# Mutating a minibinder against a VapC family toxin

The target was a type II toxin-antitoxin system VapC family toxin from Phyllobacteriaceae.

Target sequence: MAFVLDASVTAAWLLPDEESLLAEYVQDLLVRHHAAVPAVWWFEVRNTLLVAERRKHLSEDQTHFIQDSLASLPIVFDREPDERGLMEIARRNGLTVYDASYVELARRLALPLATLDKAMARAALKEQVDLVLNINP

Starting binder: NELFRKLARVLRALAEYQRAVARADDDGDEEEVEEAKEELEEALEEFLPVFREFQSELGRKIRSGDSDGVEEDKALYVVLFFIILQVLKEIHAR

The predicted pose of the binder on its target:
């Protein structure tokens, strides 16, 4: 387990007009490493796919293919979030519980967080969670 | 093997598509882009079933506890998946 994966990074993989050097770097990390995600990641990804389908960026068959293919990626779901830690992180940082779940998971596992969400990144640093940084020039 | 042969067609078609887009950005010739896009789409459509079989085979290895070549196959799966995503992203960028 090398990092926690935020849905914003996954969205950059899936949406054609979202380029990100960080998201590309995280793709490379998945070649040799596992990512951890909270349960909400599953729903956020499916929502991103549905949005892409509605915008005609993906067909229904392509969405189905991607959903099935995501299941075989080296991504591990969190089993037991720490409710107290979650609520405290959310309150301290003005986050939704959904966004706070990524920061709480990263903190509890002592793993860096990969995110394109600036508010989540700021919250992570305040919570002593390192960020995945693009080191690929 | 059939996986790598069909992957090679996808990669060649992707490279041709990218070149066609670059030329069209220079001179506005969109017909070449559409021809390259059709070839790329065809190459991808032929690759996907073989990729699905590879995914299925890898899943069987993991479930059966067969560790021979599994870590290499997992890494390859991730690489192939992101190649497919890149192709889809390129096709829909225009």
């Amino acid at each position: 387990m090398a990092f926690v994966l935020d849905a914003s990074v996954t969205a950059a993989w899936l949406l054609p007009d979202e380029e990100s050097l960080l998201a590309e770097y995280v793709q490379d990390l998945l070649v040799r490493h596992h990512a951890a995600v909270p349960a909400v990641w599953w729903f956020e990804v499916r929502n991103t796919l549905l949005v892409a389908e509605r915008r005609k960026h993906l067909s229904e068959d392509q969405t189905h293919f991607i959903q099935d293919s995501l299941a075989s990626l080296p991504i591990v779901f969190d089993r037991e979030p720490d409710e107290r830690g979650l609520m405290e992180i959310a309150r301290r940082n003005g986050l939704t519980v959904y966004d706070a779940s990524y920061v709480e998971l990263a903190r509890r596992l002592a793993l860096p967080l990969a995110t394109l969400d600036k508010a989540m990144a700021r919250a992570a640093l305040k919570e002593q969670v390192d960020l995945v940084l693009n080191i690929n020039p | 093997n059939e996986l790598f042969r069909k992957l090679a067609r996808v990669l060649r078609a992707l490279a041709e598509y990218q070149r066609a887009v670059a030329r069209a950005d220079d001179d506005g010739d969109e017909e070449e882009v559409e021809e390259a896009k059709e070839e790329l789409e065809e190459a991808l459509e032929e690759f996907l079933p073989v990729f699905r079989e590879f995914q299925s085979e890898l899943g069987r290895k993991i479930r059966s506890g067969d560790s021979d070549g599994v870590e290499e196959d997992k890494a390859l799966y991730v690489v192939l998946f992101f190649i497919i995503l890149q192709v889809l992203k390129e096709i829909h960028a225009r």

All structures and binding outcomes here were computed predictions, and none was measured at the bench.

## Round 1: Q55H

With Q55H, binding was predicted to be poorer. On the binder's second helix, Q55 had packed against the target's S72 and hydrogen bonded to both S72 and the backbone of D68. The variant could not be placed reliably on the target. Perhaps the stiffer histidine ring failed to reproduce glutamine's bonding geometry in this design. The starting sequence remained the current lead.

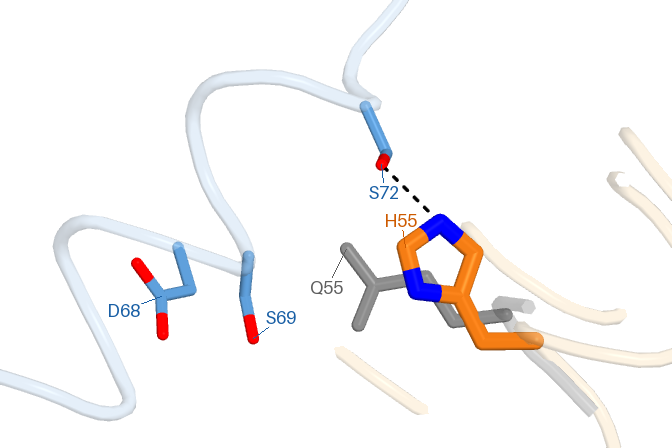
Q55H beside target residues D68, S69 and S72, with the old side chain in gray, the new one in orange and the target's residues in blue. Only one of the repeated predictions is pictured each time, with dashes for its possible hydrogen bonds; the text follows the consensus of the predictions, so the two can differ.

## Round 2: R52E+F81M+L88Y+K89R

In the model, R52E+F81M+L88Y+K89R appeared to leave the binder worse at binding. R52 had formed a salt bridge with the target's D68, which glutamate would tend to repel. F81 had rested on target S69, L70 and L73, L88 had met target Q62, and K89 had hydrogen bonded to the target's backbone at A12 and E18. No dependable arrangement emerged for the variant, and the loss could not be pinned on any one mutation. All were dropped.

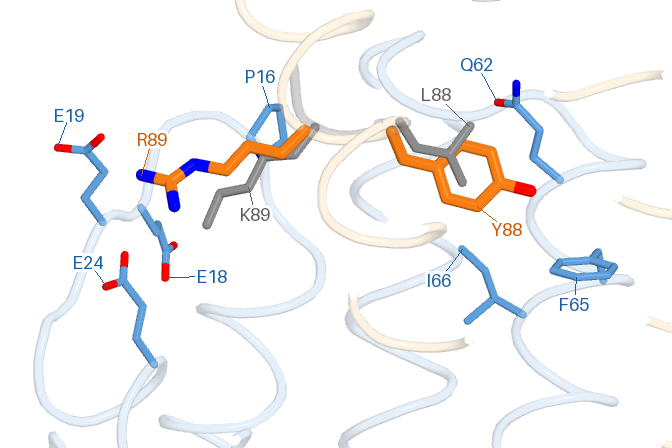
K89R and L88Y, overlaid on the earlier design's pose, with target residues P16, E18, E19, E24, Q62, F65 and I66.

## Round 3: A75E

What A75E did to predicted binding was strengthen it greatly. On the binder's third helix, A75 had only grazed the target's V31 and R32. Glutamate packed against both and formed a salt bridge with R32, so its extra reach and complementary charge probably explained the gain. The binder's Q55 lost its hydrogen bonds to target D68 and S72, apparently an affordable cost. This variant became the current lead.

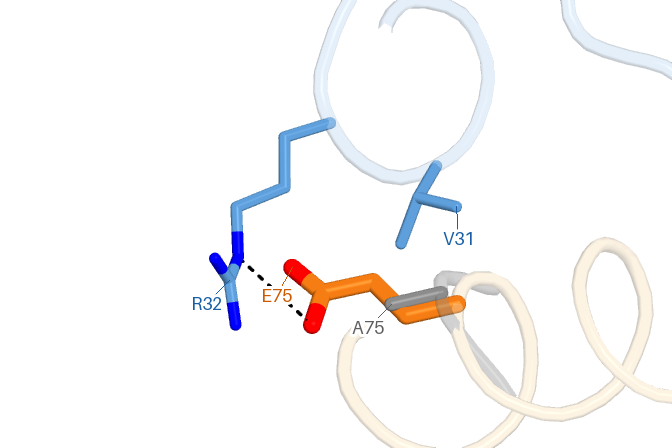
A75E with target residues V31 and R32.

## Round 4: R52V+F82T+H92S+A93D

The R52V+F82T+H92S+A93D variant's modelled grip was far looser than before. In the current lead, R52 lay against target F65, F82 against target W13, Q27 and L30, and H92 against target H57, with a hydrogen bond to its backbone. A93 just brushed target P16. Shrinking the three larger side chains plausibly removed important packing, but the variant's placement was too uncertain to confirm that. The set was discarded.

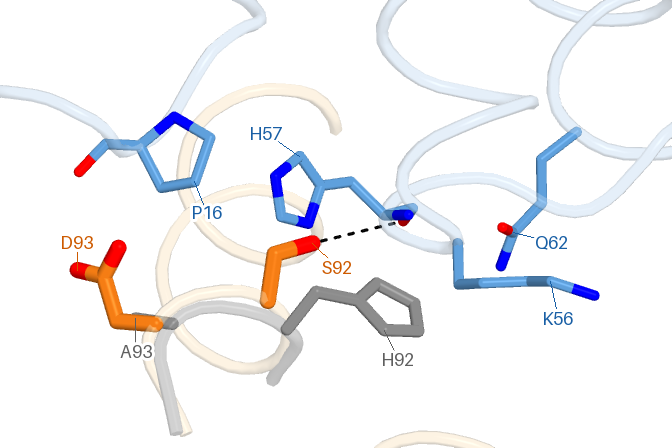
H92S and A93D with target residues P16, K56, H57 and Q62.

## Round 5: S67N

For the binder carrying S67N, predicted association was on par with the current lead. Position 67 sat in a binder loop, where neither serine nor asparagine kept up any contact with the target. That fitted the neutral result, and serine stayed.

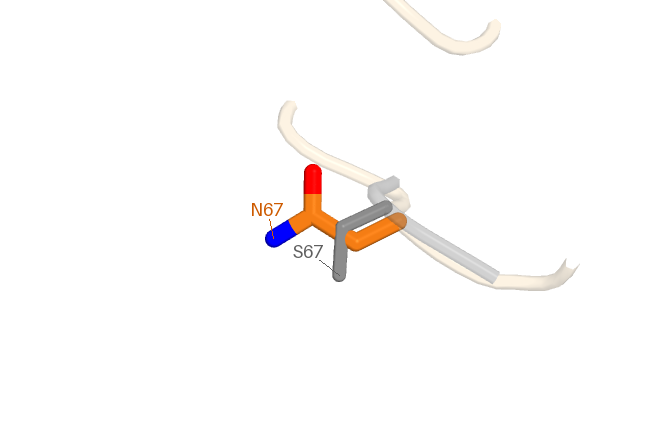
S67N, with no target residue near enough to be drawn.

## Round 6: R52A+Y77I+F82Y+L85I

With R52A+Y77I+F82Y+L85I, binding was expected to be much poorer. Besides the packing of R52 and F82, this set altered Y77, which had touched target S69 and S72 and hydrogen bonded to the S69 backbone, and L85, which had met target L14 and I66. The model found no trustworthy pose. Reshaping so much of the binding face may have spoiled the fit, though no single culprit could be identified. The current lead was unchanged.

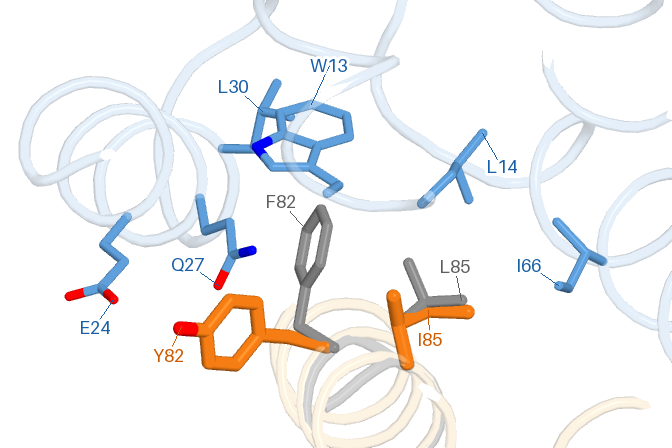
L85I and F82Y, overlaid on the earlier design's pose, with target residues W13, L14, E24, Q27, L30 and I66.

## Round 7: R52K

In the model, R52K appeared to make the binder better at binding. Lysine on the second helix lay against the target's F65 just as arginine had, so the local contacts did not explain the gain. Nearby, the binder's Q55 recovered its hydrogen bonds to target D68 and S72 and its packing on S72, while K89 lost touch with target L15. The slimmer lysine may have let the helix settle more favorably. R52K joined A75E in the current lead.

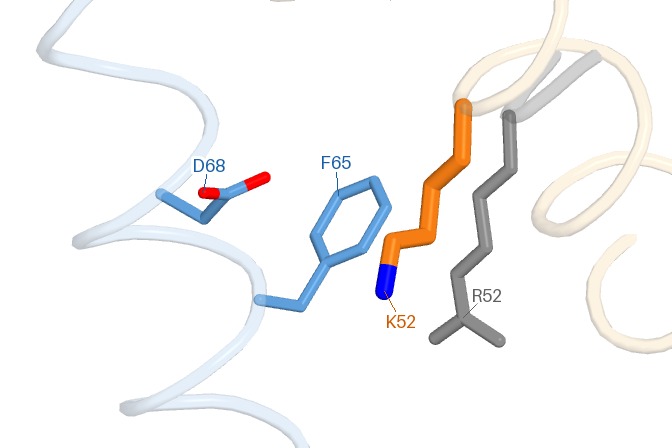
R52K with target residues F65 and D68.

## Round 8: L88M

L88M left predicted binding about as it was. Late in the third helix, leucine had packed against the target's Q62. Methionine reached target F65 and I66 as well, and the binder's H92 gained a hydrogen bond to Q62. The added contacts brought no clear benefit, possibly because holding a flexible side chain still has its own cost. Leucine was kept.

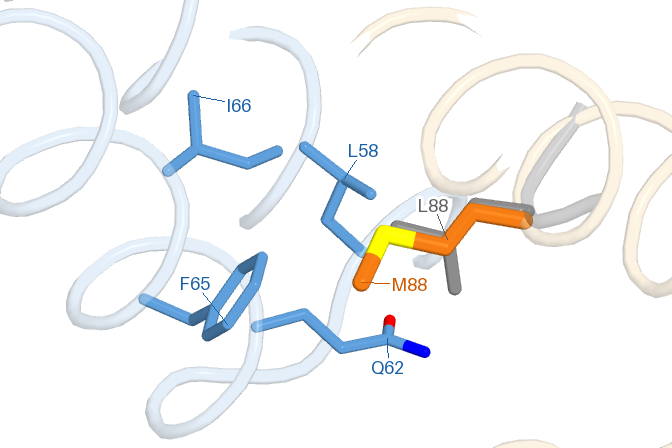
L88M with target residues L58, Q62, F65 and I66.

## Round 9: F82A

The F82A variant's computed grip was far looser than the current lead's. From the middle of the third helix, phenylalanine had covered the target's W13, Q27 and L30, a largely hydrophobic patch. With only a methyl group there, the binder had no well-defined position on the target, suggesting that the ring served as an anchor. F82 stayed.

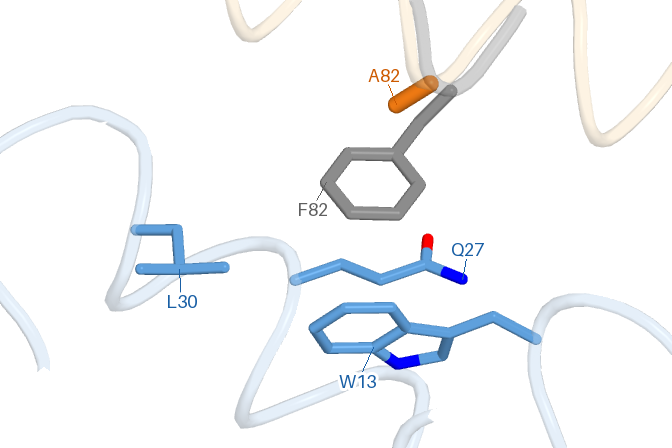
F82A, overlaid on the earlier design's pose, with target residues W13, Q27 and L30.

## Round 10: Y77I

For the binder carrying Y77I, association was predicted to be less favorable than for the current lead. Tyrosine on the third helix had lain across target S69, S72 and L73 and hydrogen bonded to the S69 backbone. Isoleucine merely skimmed S72, and the binder's Q55 lost its bond to target D68 and its packing on S72. The shorter, branched side chain probably could not span this surface, and it was not kept.

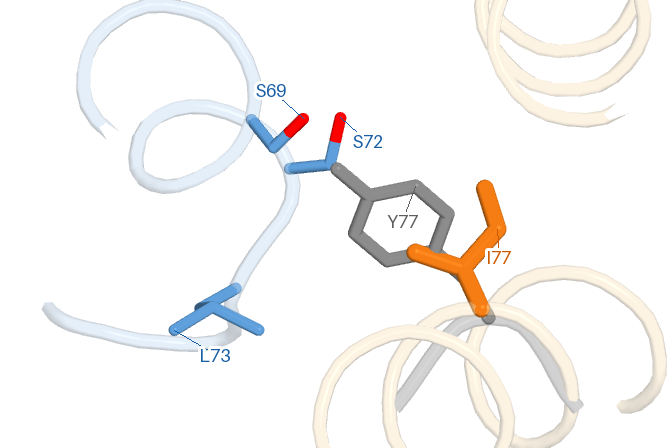
Y77I with target residues S69, S72 and L73.

## Round 11: Q18K

With Q18K, binding was predicted to be comparable. This position lay on the binder's first helix and had no lasting contact with the target before or after, so the new positive charge presumably had no partner there. The current lead stood.

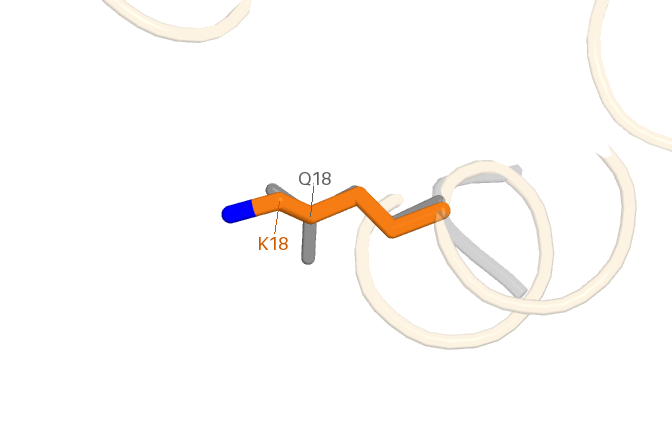
Q18K, with no target residue close enough to show.

## Round 12: F81M

In the model, F81M appeared to leave the binder far worse at binding. F81, on the third helix, had pressed against the target's S69, L70 and L73, and the methionine variant could not be positioned with confidence. Methionine is also hydrophobic, so the site seemed to need the broad, rigid shape of the ring. Phenylalanine was retained.

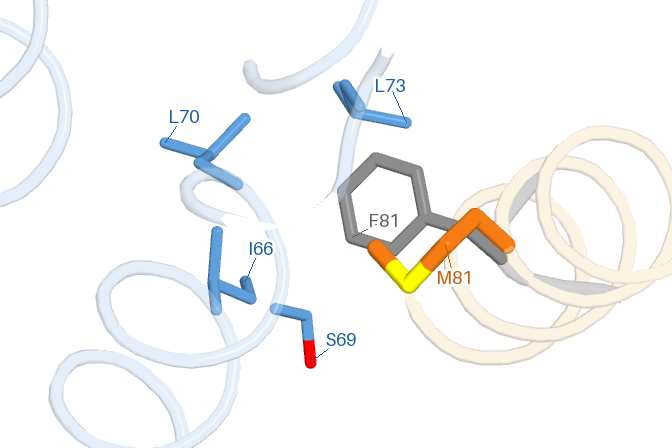
F81M, overlaid on the earlier design's pose, with target residues I66, S69, L70 and L73.

## Round 13: L85I

L85I left computed binding essentially as it was. Leucine on the third helix had touched the target's L14 and I66, whereas isoleucine held on to I66 only. An aliphatic side chain of the same size seemed sufficient, which also suggested that L85I alone had not caused the loss in round 6. It was not carried forward.

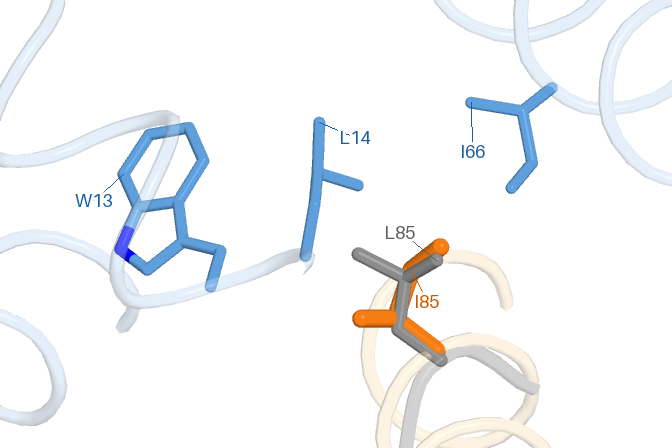
L85I with target residues W13, L14 and I66.

## Round 14: V79I

The V79I variant's predicted grip was no tighter or looser than before. Both side chains rested on the target's V31 from the third helix, and the binder's K89 regained contact with target L15. The extra carbon apparently added little to a hydrophobic contact that valine already made, and valine stayed.

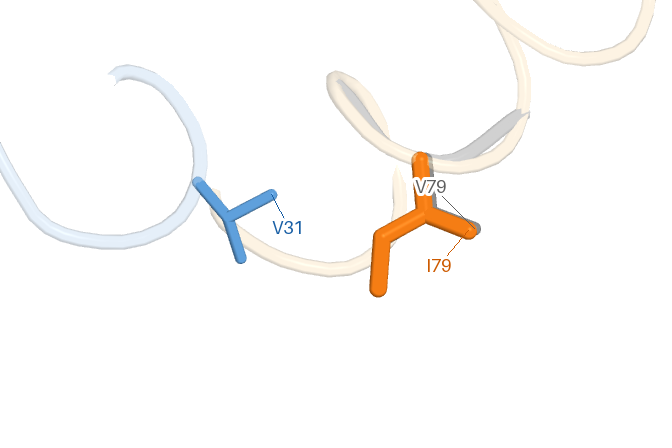
V79I with target residue V31.

## Round 15: L85Y

For the binder carrying L85Y, modelled association was strongly disfavored relative to the current lead. Leucine had fitted against the target's L14 and I66, but tyrosine gave no credible pose. Since isoleucine had been tolerated, the likely problem was putting a bulky ring with a polar hydroxyl into a snug hydrophobic site. The mutation was dropped.

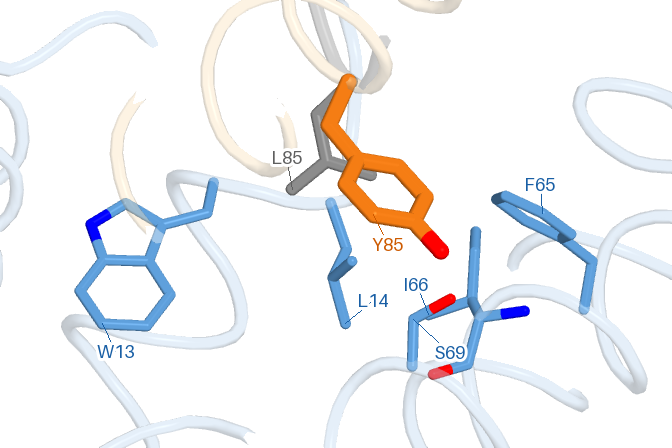
L85Y, overlaid on the earlier design's pose, with target residues W13, L14, F65, I66 and S69.

## Round 16: Q18K+Q55H+Y77F+Q86R

With Q18K+Q55H+Y77F+Q86R, binding was predicted to be better. On the third helix, Q86 had made no consistent target contact, whereas arginine formed salt bridges with the target's E19 and E24. F77 still lay on target S69 and S72, though without tyrosine's hydrogen bond or its L73 contact. H55 packed against and hydrogen bonded to target S72 but lacked the bond to D68, and K18 stayed clear of the target. Elsewhere, the binder's V78 traded target P74 for L73, F81 picked up target F65, and K89 picked up target L15.

The new salt bridges were a tempting explanation, but Q86R was never tested alone, so the credit belonged to the set. Q55H had lowered predicted binding in round 1, so its effect either depended on context or was outweighed here. All four mutations entered the current lead.

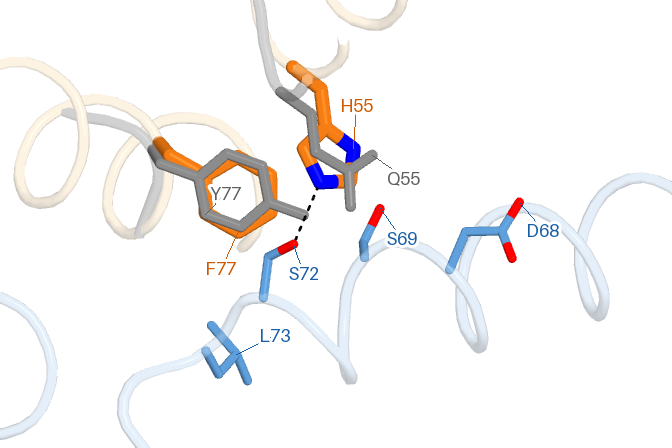
Y77F and Q55H with target residues D68, S69, S72 and L73.

## Round 17: L88M

Modelled on the new current lead, L88M appeared to leave the binder no better or worse at binding. Leucine now made only glancing contact with target L58, Q62 and I66, while methionine packed against Q62 and F65. As in round 8, fuller contact here gave no advantage, and leucine remained.

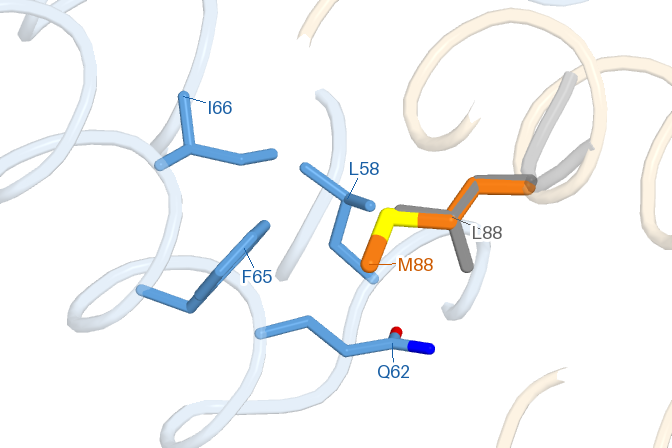
L88M with target residues L58, Q62, F65 and I66.

## Round 18: L48I

L48I had no clear effect on predicted binding. From the second helix, leucine and isoleucine each leaned on the target's F65, whose ring seemed indifferent to where the side chain branched. The current lead kept L48.

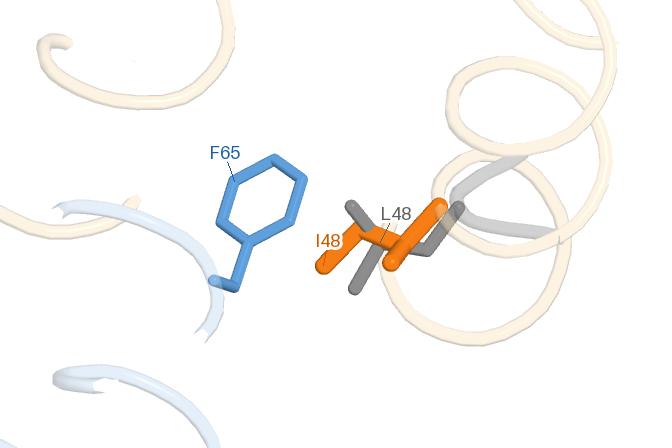
L48I with target residue F65.

## Round 19: V79M

The V79M variant's computed grip was about as tight as before. Methionine met the target's V31, as valine and isoleucine had, suggesting a permissive hydrophobic contact with little to gain from extra length. The mutation was not adopted.

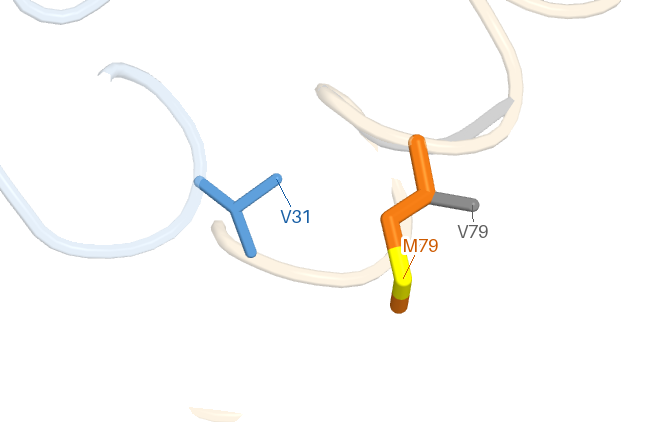
V79M with target residue V31.

## The final design and what this target wants

The best design came from round 16 and carried Q18K+R52K+Q55H+A75E+Y77F+Q86R. It was predicted to bind far better than the starting binder, with a confidently modelled interface.

Final binder: NELFRKLARVLRALAEYKRAVARADDDGDEEEVEEAKEELEEALEEFLPVFKEFHSELGRKIRSGDSDGVEEDKELFVVLFFIILRVLKEIHAR

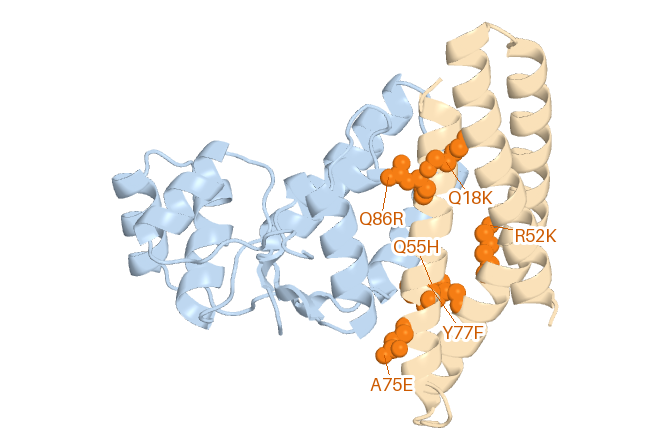
The whole final complex, with the target in pale blue, the binder in pale orange and the side chains that differ from the start as orange spheres.

The predictions favored a hydrophobic center on the binder's third helix. They called for phenylalanine at 81, against target F65, I66, S69, L70 and L73, and at 82, against target W13, Q27, L30 and L73. Position 85 suited leucine or isoleucine next to target I66, and position 77 suited an aromatic ring over target S69 and S72. On the second helix, L48, F51 and K52 gathered around the target's F65, with lysine preferred to arginine at 52, while H55 supplied a hydrogen bond to target S72.

Around that center, the predictions favored complementary charge. The clearest case was glutamate at 75 facing the target's R32. Arginine at 86, facing target E19 and E24, was supported only as part of a combination. K89 bonded to the target's backbone at A12 and E18 and paired with E19, and H92 bonded to the backbone of target H57, although neither was mutated alone. The binder's E90 sat near the like-charged target E19, a possible weak spot that went untested.

The changes to avoid, by these predictions, were trading the rings at 77, 81 or 82 for nonaromatic side chains and putting tyrosine at 85. Conservative hydrophobic swaps at 48, 79 and 88 were tolerated but gained nothing, and the same held for single mutations away from the interface at 18 and 67.